# Shaping a nanobody against a Vibrio avirulence locus protein

The target is the protein of avirulence locus from Vibrio, or possibly one domain of it: MKTWKNALSEGNLQQAITLIIEDIKASPKDAGLRSSFIELLCIDGDFERADDQLIQSIKLFPEYLSGASQLRHMVKAAQARKDFTGGAATAQFIEFDQQANELVVDLNLAIKNEEFDHGYELAQSLENMREQKPFLQGTREFEDVRDIDDRLSGYIELFSTAGNYFLVPIKNIKHLDIKQASSMLEHIWRPVEFDIEGLGEGEGHMPLTYIDSITDAQKLGRETDWRQLGESELFVGLGQKCWLVGDKALPIFELNTLSESKALA

The starting binder is a 119-residue nanobody: DVQLVESGGGLVQAGGSLRLSCAASGFTIIDYLVYWGRQAPGKGREWVSGIIGPRGITYYADSVKGRFTISRDNAKNTLYLQMNNLKPEDTALYYCARPKGTNRYLQYWGQGTQVTVSS

Modelled complex:
């Protein structure tokens, strides 16, 4: 008999969701099953249903109110990310590099509107103004870092504890600790501790999969794929994020810390 | 002194196969994003297939999925593209490339190798 956990281990998110629903029907007061179901819905990107299930879980298990409220904030941030990508809202930005921030927004809109030649020009402008800044990963220094995805470039995505979706320039990171995952959902919404110029010290979550991920394997962060948009040289990612670290490629699951290099002038 | 040299192109009948090679020097291909692109006459560049990082994660354009296979030989520092079931629309100059530093739009690439598929 296949369990939802076995289906998930095989990379079949949709089957895992189908199976866990049947398990909940058999054991409707099992808080663990309901918690796992909500996480699967978040991985699947079904945020409306995830939030509805969170509201139900608060009613059924009031002792979980604190954790459920925190996850509702993350779901709100993830929805804001989806709304930004769809052109229905803007992301939150820190008040540095307003020109770069505007290019990121304009590029997102150009891509959403399938204006890929214009998007390519915007991506080139964004890259030309991006400053090289050295970082440390552990003790190893490298000259610069960026996401390979042209929409993100030298930015990270960040879910705040208040439910906001931020786009943060990597150059503003003084320190970023990408913590270990302690749940299924945390594999793709990774807990982080940070010190960011313009935002301060704090905690939050980083989405580690690209927004337009389609397949179950991509949504689970077990696969990475790339798409060239139109006949342009714009590339966008699917599944697990990948960065250029110097001139080498690094899957984001292998990144654990990032610190600015304070090499002496 | 980064160089990429493509070979293995030629004239082939539709339904046939070719294997392209990209010999790399000046860097170790296992550590980098290295990819095949193509350019047909009068058209823009099209991304075809790539392989990334030590784990060898591969990517394919939808137009070639199931027909083309990218691989590499670390001992020979060489990237390959096995092209099966070739179609006339695969006719193009095929080149390999990798990023030049962290600027996304600066690349090292070779001169390419011509593939011509007759109907």
């Amino acid at each position: 008999m296949k369990t939802w956990k076995n289906a998930l281990s095989e990379g079949n998110l949709q089957q895992a969701i189908t199976l866990i629903i049947e398990d909940i029907k058999a054991s409707p007061k099992d808080a663990g099953l309901r918690s796992s179901f909500i996480e699967l819905l978040c991985i699947d990107g079904d945020f409306e249903r995830a939030d509805d299930q969170l509201i139900q879980s608060i009613k059924l298990f009031p002792e979980y109110l604190s954790g459920a409220s925190q996850l509702r904030h993350m779901v709100k941030a993830a929805q804001a990310r989806k709304d930004f990508t769809g052109g229905a809202a803007t992301a939150q930005f820190i008040e540095f590099d307003q020109q770069a921030n505007e290019l990121v927004v304009d590029l997102n809109l150009a891509i959403k509107n399938e204006e890929f030649d214009h998007g390519y020009e915007l991506a080139q402008s964004l890259e030309n103004m991006r400053e090289q800044k050295p970082f440390l990963q552990g003790t190893r220094e490298f000259e610069d870092v960026r996401d390979i995805d042209d929409r993100l470039s030298g930015y990270i995505e960040l879910f705040s504890t208040a439910g906001n979706y931020f786009l943060v320039p990597i150059k503003n990171i003084k320190h970023l600790d990408i913590k270990q995952a302690s749940s299924m959902l945390e594999h793709i919404w990774r807990p982080v501790e940070f010190d960011i110029e313009g935002l301060g010290e704090g905690e939050g979550h980083m989405p580690l999969t690209y927004i337009d991920s389609i397949t179950d394997a991509q949504k689970l962060g077990r696969e990475t794929d790339w798409r060239q948009l139109g006949e342009s040289e714009l590339f966008v990612g699917l599944g697990q994020k990948c960065w250029l670290v110097g001139d080498k490629a690094l899957p984001i699951f292998e990144l654990n810390t990032l610190s600015e290099s304070k090499a002496l002038a | 002194d980064v160089q990429l040299v493509e070979s293995g192109g030629g004239l082939v009948q539709a339904g046939g196969s070719l294997r392209l090679s990209c010999a790399a020097s000046g860097f170790t291909i296992i550590d980098y994003l290295v990819y095949w692109g193509r350019q047909a006459p009068g058209k823009g560049r099209e991304w075809v297939s790539g392989i990334i990082g030590p784990r060898g994660i591969t990517y394919y354009a939808d137009s070639v999925k199931g027909r083309f296979t990218i691989s590499r030989d670390n001992a020979k520092n060489t990237l390959y593209l096995q092209m099966n079931n070739l179609k006339p629309e695969d006719t193009a100059l095929y080149y390999c490339a990798r990023p030049k530093g962290t600027n996304r739009y600066l690349q090292y690439w070779g001169q390419g190798t011509q593939v011509t598929v007759s109907s």

The site spans target helices (Tyr120 to Glu127, Glu254), strands (including Thr224 to Gln228) and loops rich in acidic residues (Glu143, Asp144, Asp150, Glu233, Asp247). The binder meets it with all three complementarity-determining regions (CDRs) and part of its framework. Numbering is sequential along each chain.

All structures and binding outcomes here are predictions, with no affinity measurements behind them. Each step tests one substitution against the reference, the best design so far.

## Step 1: G101T

Gly101, in the binder's CDR3, grazes target Leu244, Gly246 and Asp247. With threonine here, predicted binding is weaker, so glycine stays. The variant cannot be placed reliably on the target, but a branched side chain may crowd the site or restrict the loop.

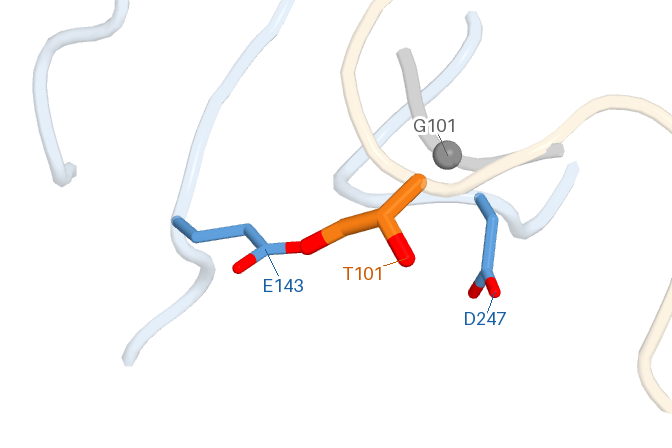
G101T, with the old residue in gray, the new in orange, and target Glu143 and Asp247 in blue. The close-ups each come from a single predicted structure, whose polar contacts are dashed; the text follows the consensus of the predictions, so the two can differ.

## Step 2: Y105Q

Tyr105 of CDR3 lies against target Tyr120, Ala123, Gln124 and Glu127 and hydrogen-bonds to Asp150. Glutamine leaves predicted binding about the same, and the reference stands.

Gln105 retains only the Tyr120 contact. Nearby, binder Thr102 gains a hydrogen bond to target Arg130, while binder Arg104 trades its backbone bond to Glu127 for contact with Ile148. These adjustments may offset the losses.

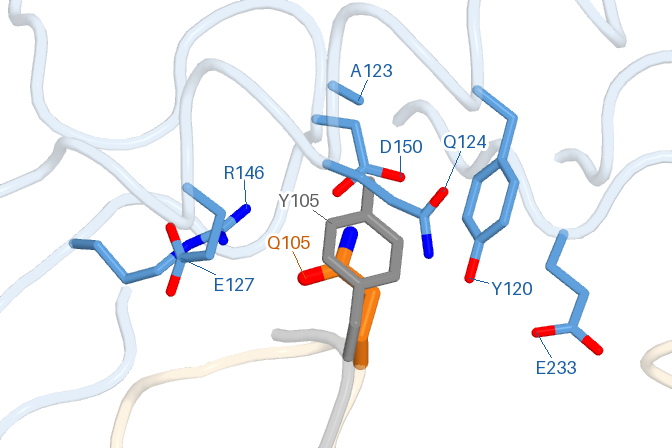
Y105Q beside target Tyr120, Ala123, Gln124, Glu127 and Asp150.

## Step 3: P54S

Pro54 of CDR2 makes no lasting contact with the target. Serine is predicted to strengthen binding and enters the reference. Ser54 only brushes target Glu254, too little to explain the gain; removing proline's ring may let the loop settle more comfortably.

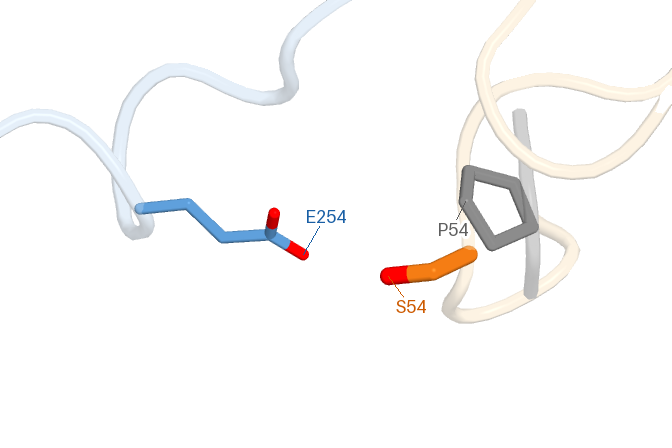
P54S near target Glu254.

## Step 4: Y105F

This substitution removes the hydroxyl of binder Tyr105, which touches the target helix and bonds to Asp150. The variant is a better predicted binder and becomes the reference.

Phe105 keeps the helix contacts without that bond, and binder Thr102 gains a hydrogen bond to target Gln132. The ring appears to be the useful part; burying a polar group here may cost more than it returns.

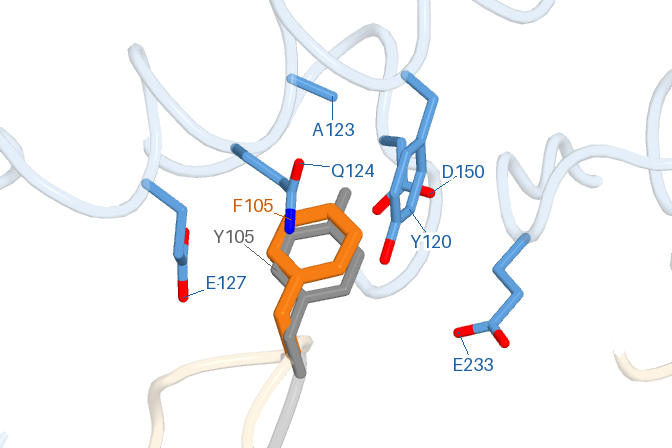
Y105F with target Tyr120, Ala123, Gln124, Glu127 and Asp150.

## Step 5: R104Q

Arg104 of CDR3 forms a salt bridge with target Asp150 and a hydrogen bond to the Glu233 backbone, while lying against the like-charged Arg146. With glutamine, the design is expected to be a much weaker binder and is set aside. No dependable bound arrangement emerges, suggesting that arginine's charge and reach anchor the loop.

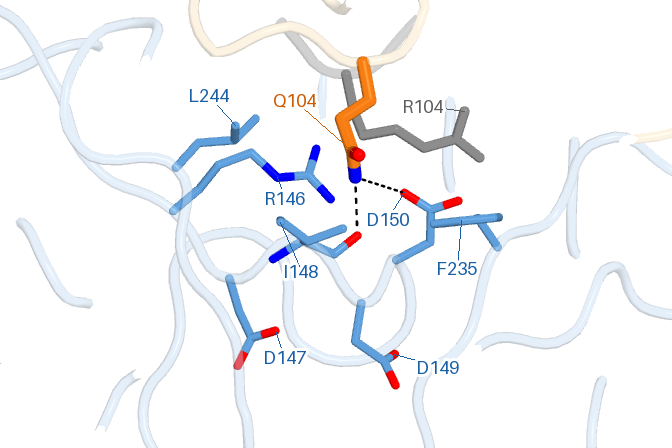
R104Q among target Arg146, Ile148, Asp150 and Phe235.

## Step 6: G101R

Arginine replaces binder Gly101, which now skims target Glu143, Gly246 and Asp247. The substitution is computed to be strongly unfavorable, and glycine remains.

Arg101 forms a salt bridge with Glu143, but binder Thr102 loses its bond to target Gln132. The charge pair apparently cannot repay the cost of accommodating a side chain.

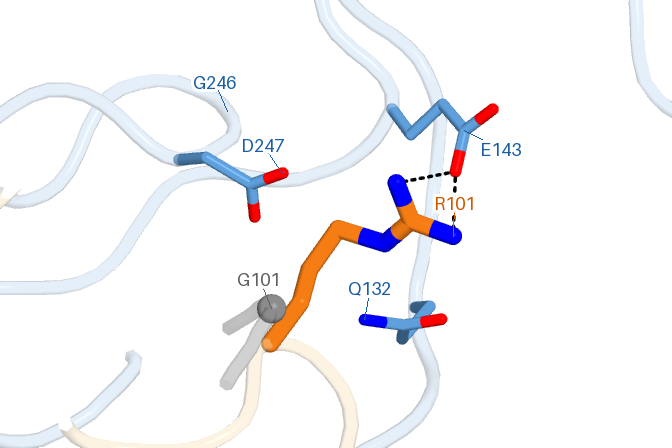
G101R with target Gln132, Glu143, Gly246 and Asp247.

## Step 7: P99G

Pro99 of CDR3 lightly touches target Leu244. The glycine variant is a poorer predicted binder, so proline stays.

Gly99 has no steady partner, and binder Asp31 loses both its salt bridge to target Lys248 and its backbone bond to Ala249. Proline's rigidity may help position the binder beyond CDR3 itself.

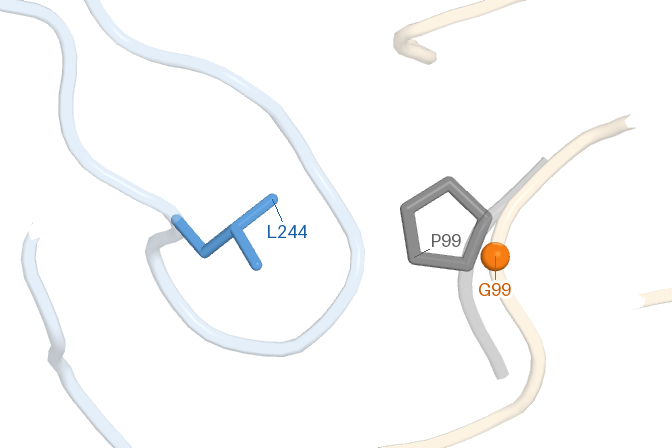
P99G near target Leu244.

## Step 8: Y32K

Tyr32 of CDR1 rests on target Asp247 and Lys248. Predicted binding is much stronger with lysine, which is carried forward.

Lys32 touches Asp247, though it also approaches the positive Lys248. Binder Ile57 and Thr102 gain contacts with target Pro251 and Leu244, respectively, while binder Arg98 loses its salt bridge to Asp247. A flexible, positive side chain probably suits this acidic loop better than a bulky ring.

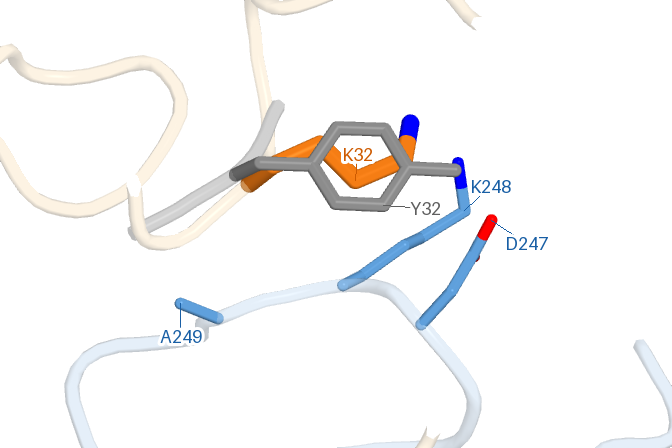
Y32K beside target Asp247, Lys248 and Ala249.

## Step 9: R55N

Arg55 of CDR2 makes a salt bridge with target Glu254. Asparagine is computed to be roughly neutral and is not adopted. Asn55 hydrogen-bonds to the same glutamate, so an uncharged polar partner seems sufficient.

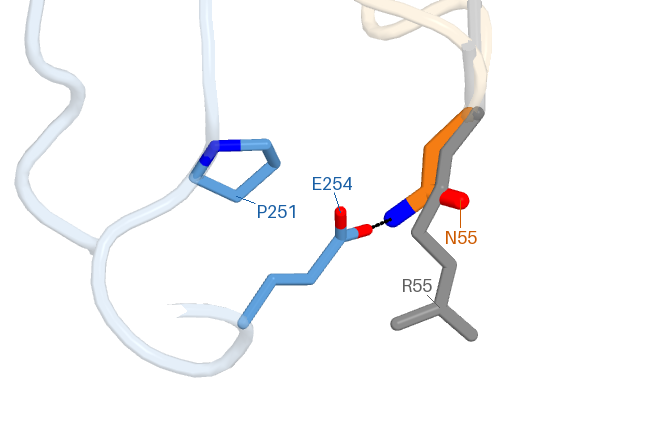
R55N with target Pro251 and Glu254.

## Step 10: K32R

Binder Lys32, touching target Asp247 and close to Lys248, becomes arginine. Predicted binding is essentially unchanged, and lysine stays. Arg32 adds a salt bridge to Asp247 without evident benefit, which suggests that either long, positive side chain serves.

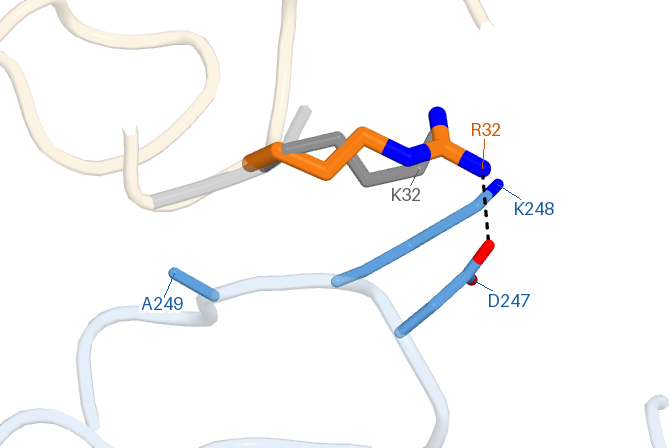
K32R beside target Asp247, Lys248 and Ala249.

## Step 11: I57Y

Ile57 of CDR2 contacts target Pro251. The tyrosine variant is expected to be a stronger binder and becomes the reference.

Tyr57 reaches both Thr224 and Pro251, and binder Ile52 regains a contact with target Cys242 lost in step 4. The broad ring probably covers this strand surface more fully.

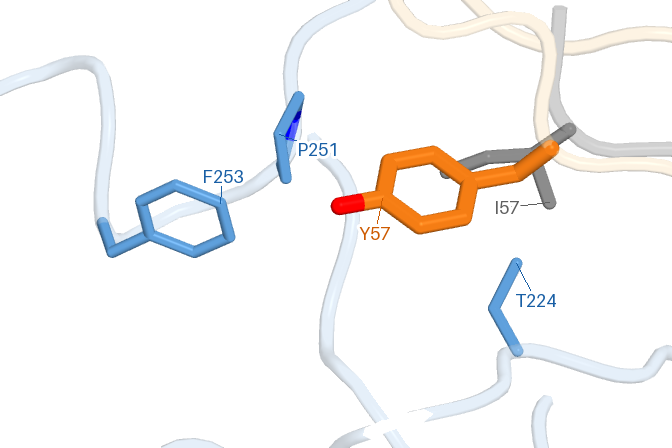
I57Y with target Thr224, Pro251 and Phe253.

## Step 12: D31S

Asp31 of CDR1 forms a salt bridge with target Lys248 and a backbone-to-backbone hydrogen bond with Ala249. Serine is predicted to weaken binding, so aspartate is retained.

Ser31 still touches Lys248 and keeps the backbone bond. The missing charge pair is the likely cost, even though binder Lys32 gains a salt bridge to target Asp247.

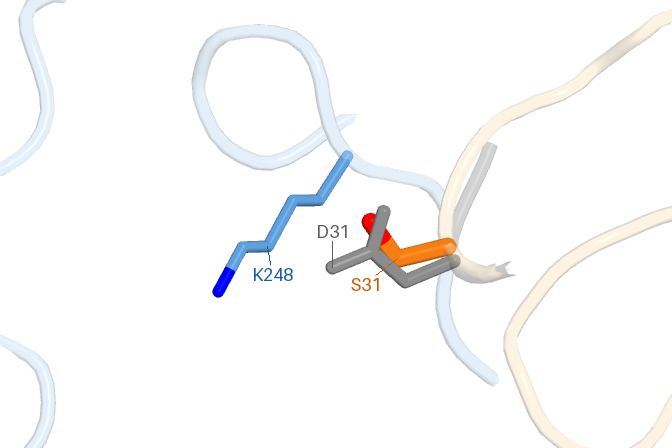
D31S near target Lys248.

## Step 13: G101E

Glutamate replaces binder Gly101, which lightly contacts target Glu143, Leu244, Gly246 and Asp247. Predicted binding is far weaker, and the reference is unchanged.

Glu101 sits near the like-charged Glu143. Repulsion may contribute, but since threonine and arginine also fare poorly, the common explanation is probably a need for glycine's small size or backbone freedom.

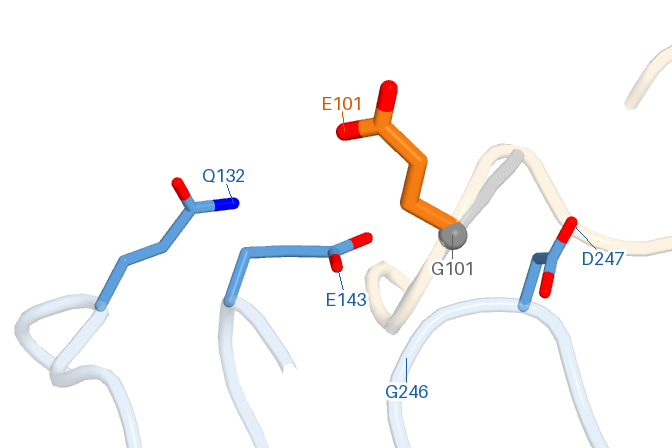
G101E with target Gln132, Glu143, Gly246 and Asp247.

## Step 14: R104Y

Tyrosine replaces binder Arg104, which engages target Arg146, Asp150 and the Glu233 backbone. The result is a far poorer predicted binder, and arginine stays. As with glutamine, the variant's placement is uncertain. Neither a ring nor a neutral amide seems able to replace the charge pairing with Asp150.

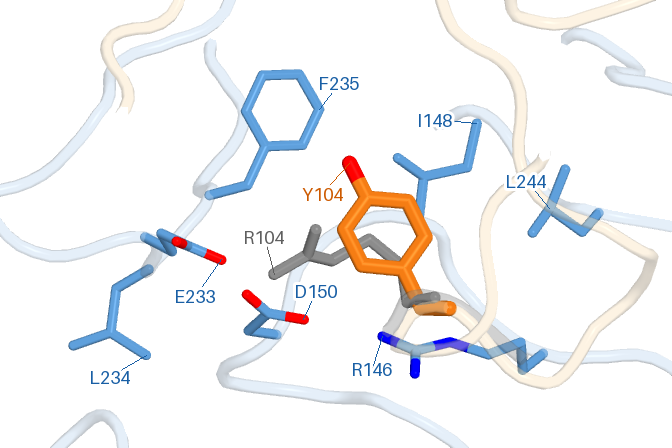
R104Y among target Arg146, Asp150, Glu233 and Phe235.

## Step 15: Y57L

Binder Tyr57 spans target Thr224 and Pro251. Leucine is computed to be unfavorable and is not kept. Leu57 touches only Pro251, as isoleucine did before step 11, supporting the idea that the ring's reach matters.

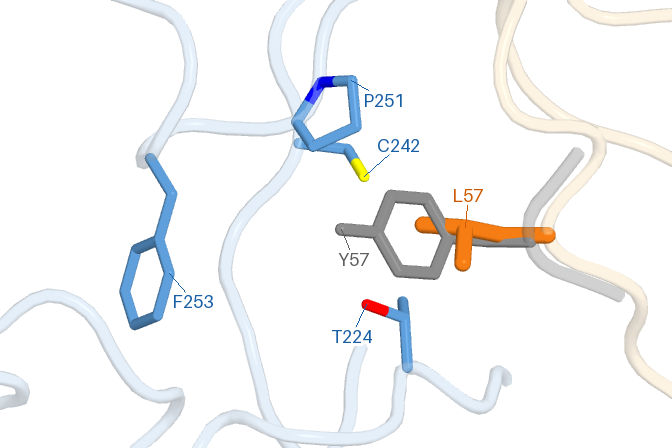
Y57L with target Thr224, Cys242, Pro251 and Phe253.

## Step 16: T102L

Thr102 of CDR3 hydrogen-bonds to target Asp144, nestles against Leu244 and Gly246, and bonds through its backbone to Arg130. Leucine is predicted to weaken binding greatly, so threonine remains.

Leu102 keeps the backbone bond but lies against Gln132, Glu143 and Asp144, with no hydrogen bond to the aspartate. A larger, nonpolar group is probably ill suited to these polar neighbors.

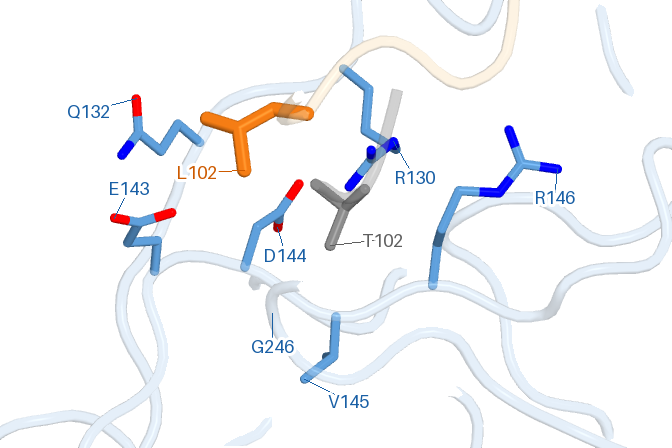
T102L among target Arg130, Gln132, Glu143 and Asp144.

## Step 17: K32Y

Binder Lys32, resting on target Asp247, reverts to tyrosine. Predicted binding is much weaker, and lysine is kept.

Tyr32 again touches Asp247 and Lys248, and binder Arg98 recovers its salt bridge to Asp247. However, binder Ile52 and Tyr57 lose contact with target Trp226 and Thr224, respectively. The ring may shift how the whole nanobody sits.

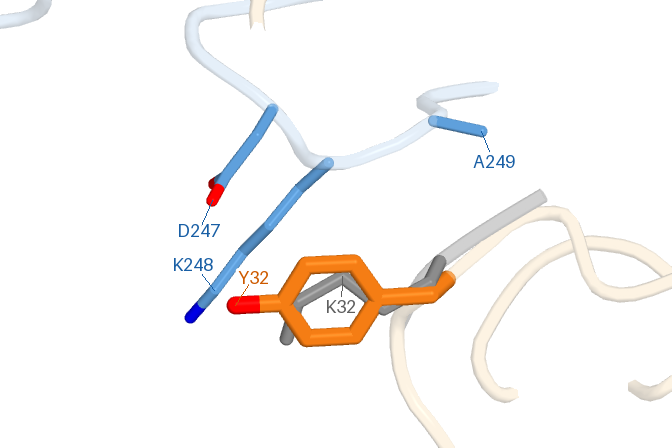
K32Y beside target Asp247, Lys248 and Ala249.

## The resulting design

The best design, Y32K/P54S/I57Y/Y105F, has a confidently modelled interface and is expected to be a much stronger binder than the start.

Its sequence is: DVQLVESGGGLVQAGGSLRLSCAASGFTIIDKLVYWGRQAPGKGREWVSGIIGSRGYTYYADSVKGRFTISRDNAKNTLYLQMNNLKPEDTALYYCARPKGTNRFLQYWGQGTQVTVSS

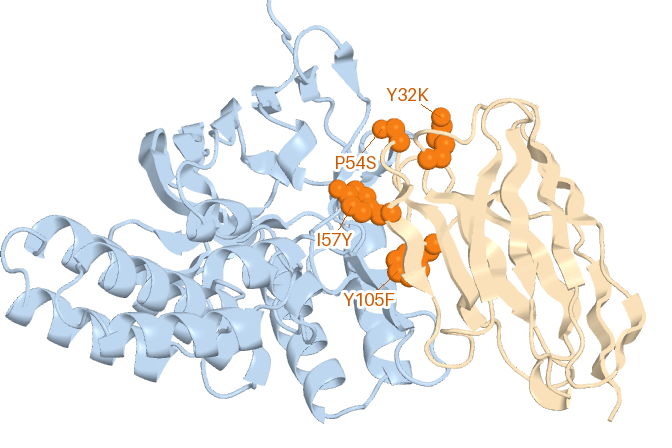
The final complex, with the target pale blue, the binder pale orange and the Y32K/P54S/I57Y/Y105F side chains as orange spheres.

## What this target wants from a binder

In the binder's CDR3, the predictions favor arginine at 104 for target Asp150, threonine's small hydroxyl-bearing side chain at 102 for Asp144, and a nonpolar ring at 105 against the helix. Binder Pro99 and Gly101 appear to support the loop's shape.

In CDR1, they favor a negative charge at 31 opposite target Lys248, and lysine or arginine at 32 beside Asp247. In CDR2, they favor tyrosine at 57 across target Thr224 and Pro251, serine over proline at 54, and either arginine or asparagine at 55.

The predictions argue against a side chain at binder position 101, a neutral residue at 104, leucine at 102 and tyrosine at 32. An added salt bridge is not enough on its own: the residue that makes it must also fit.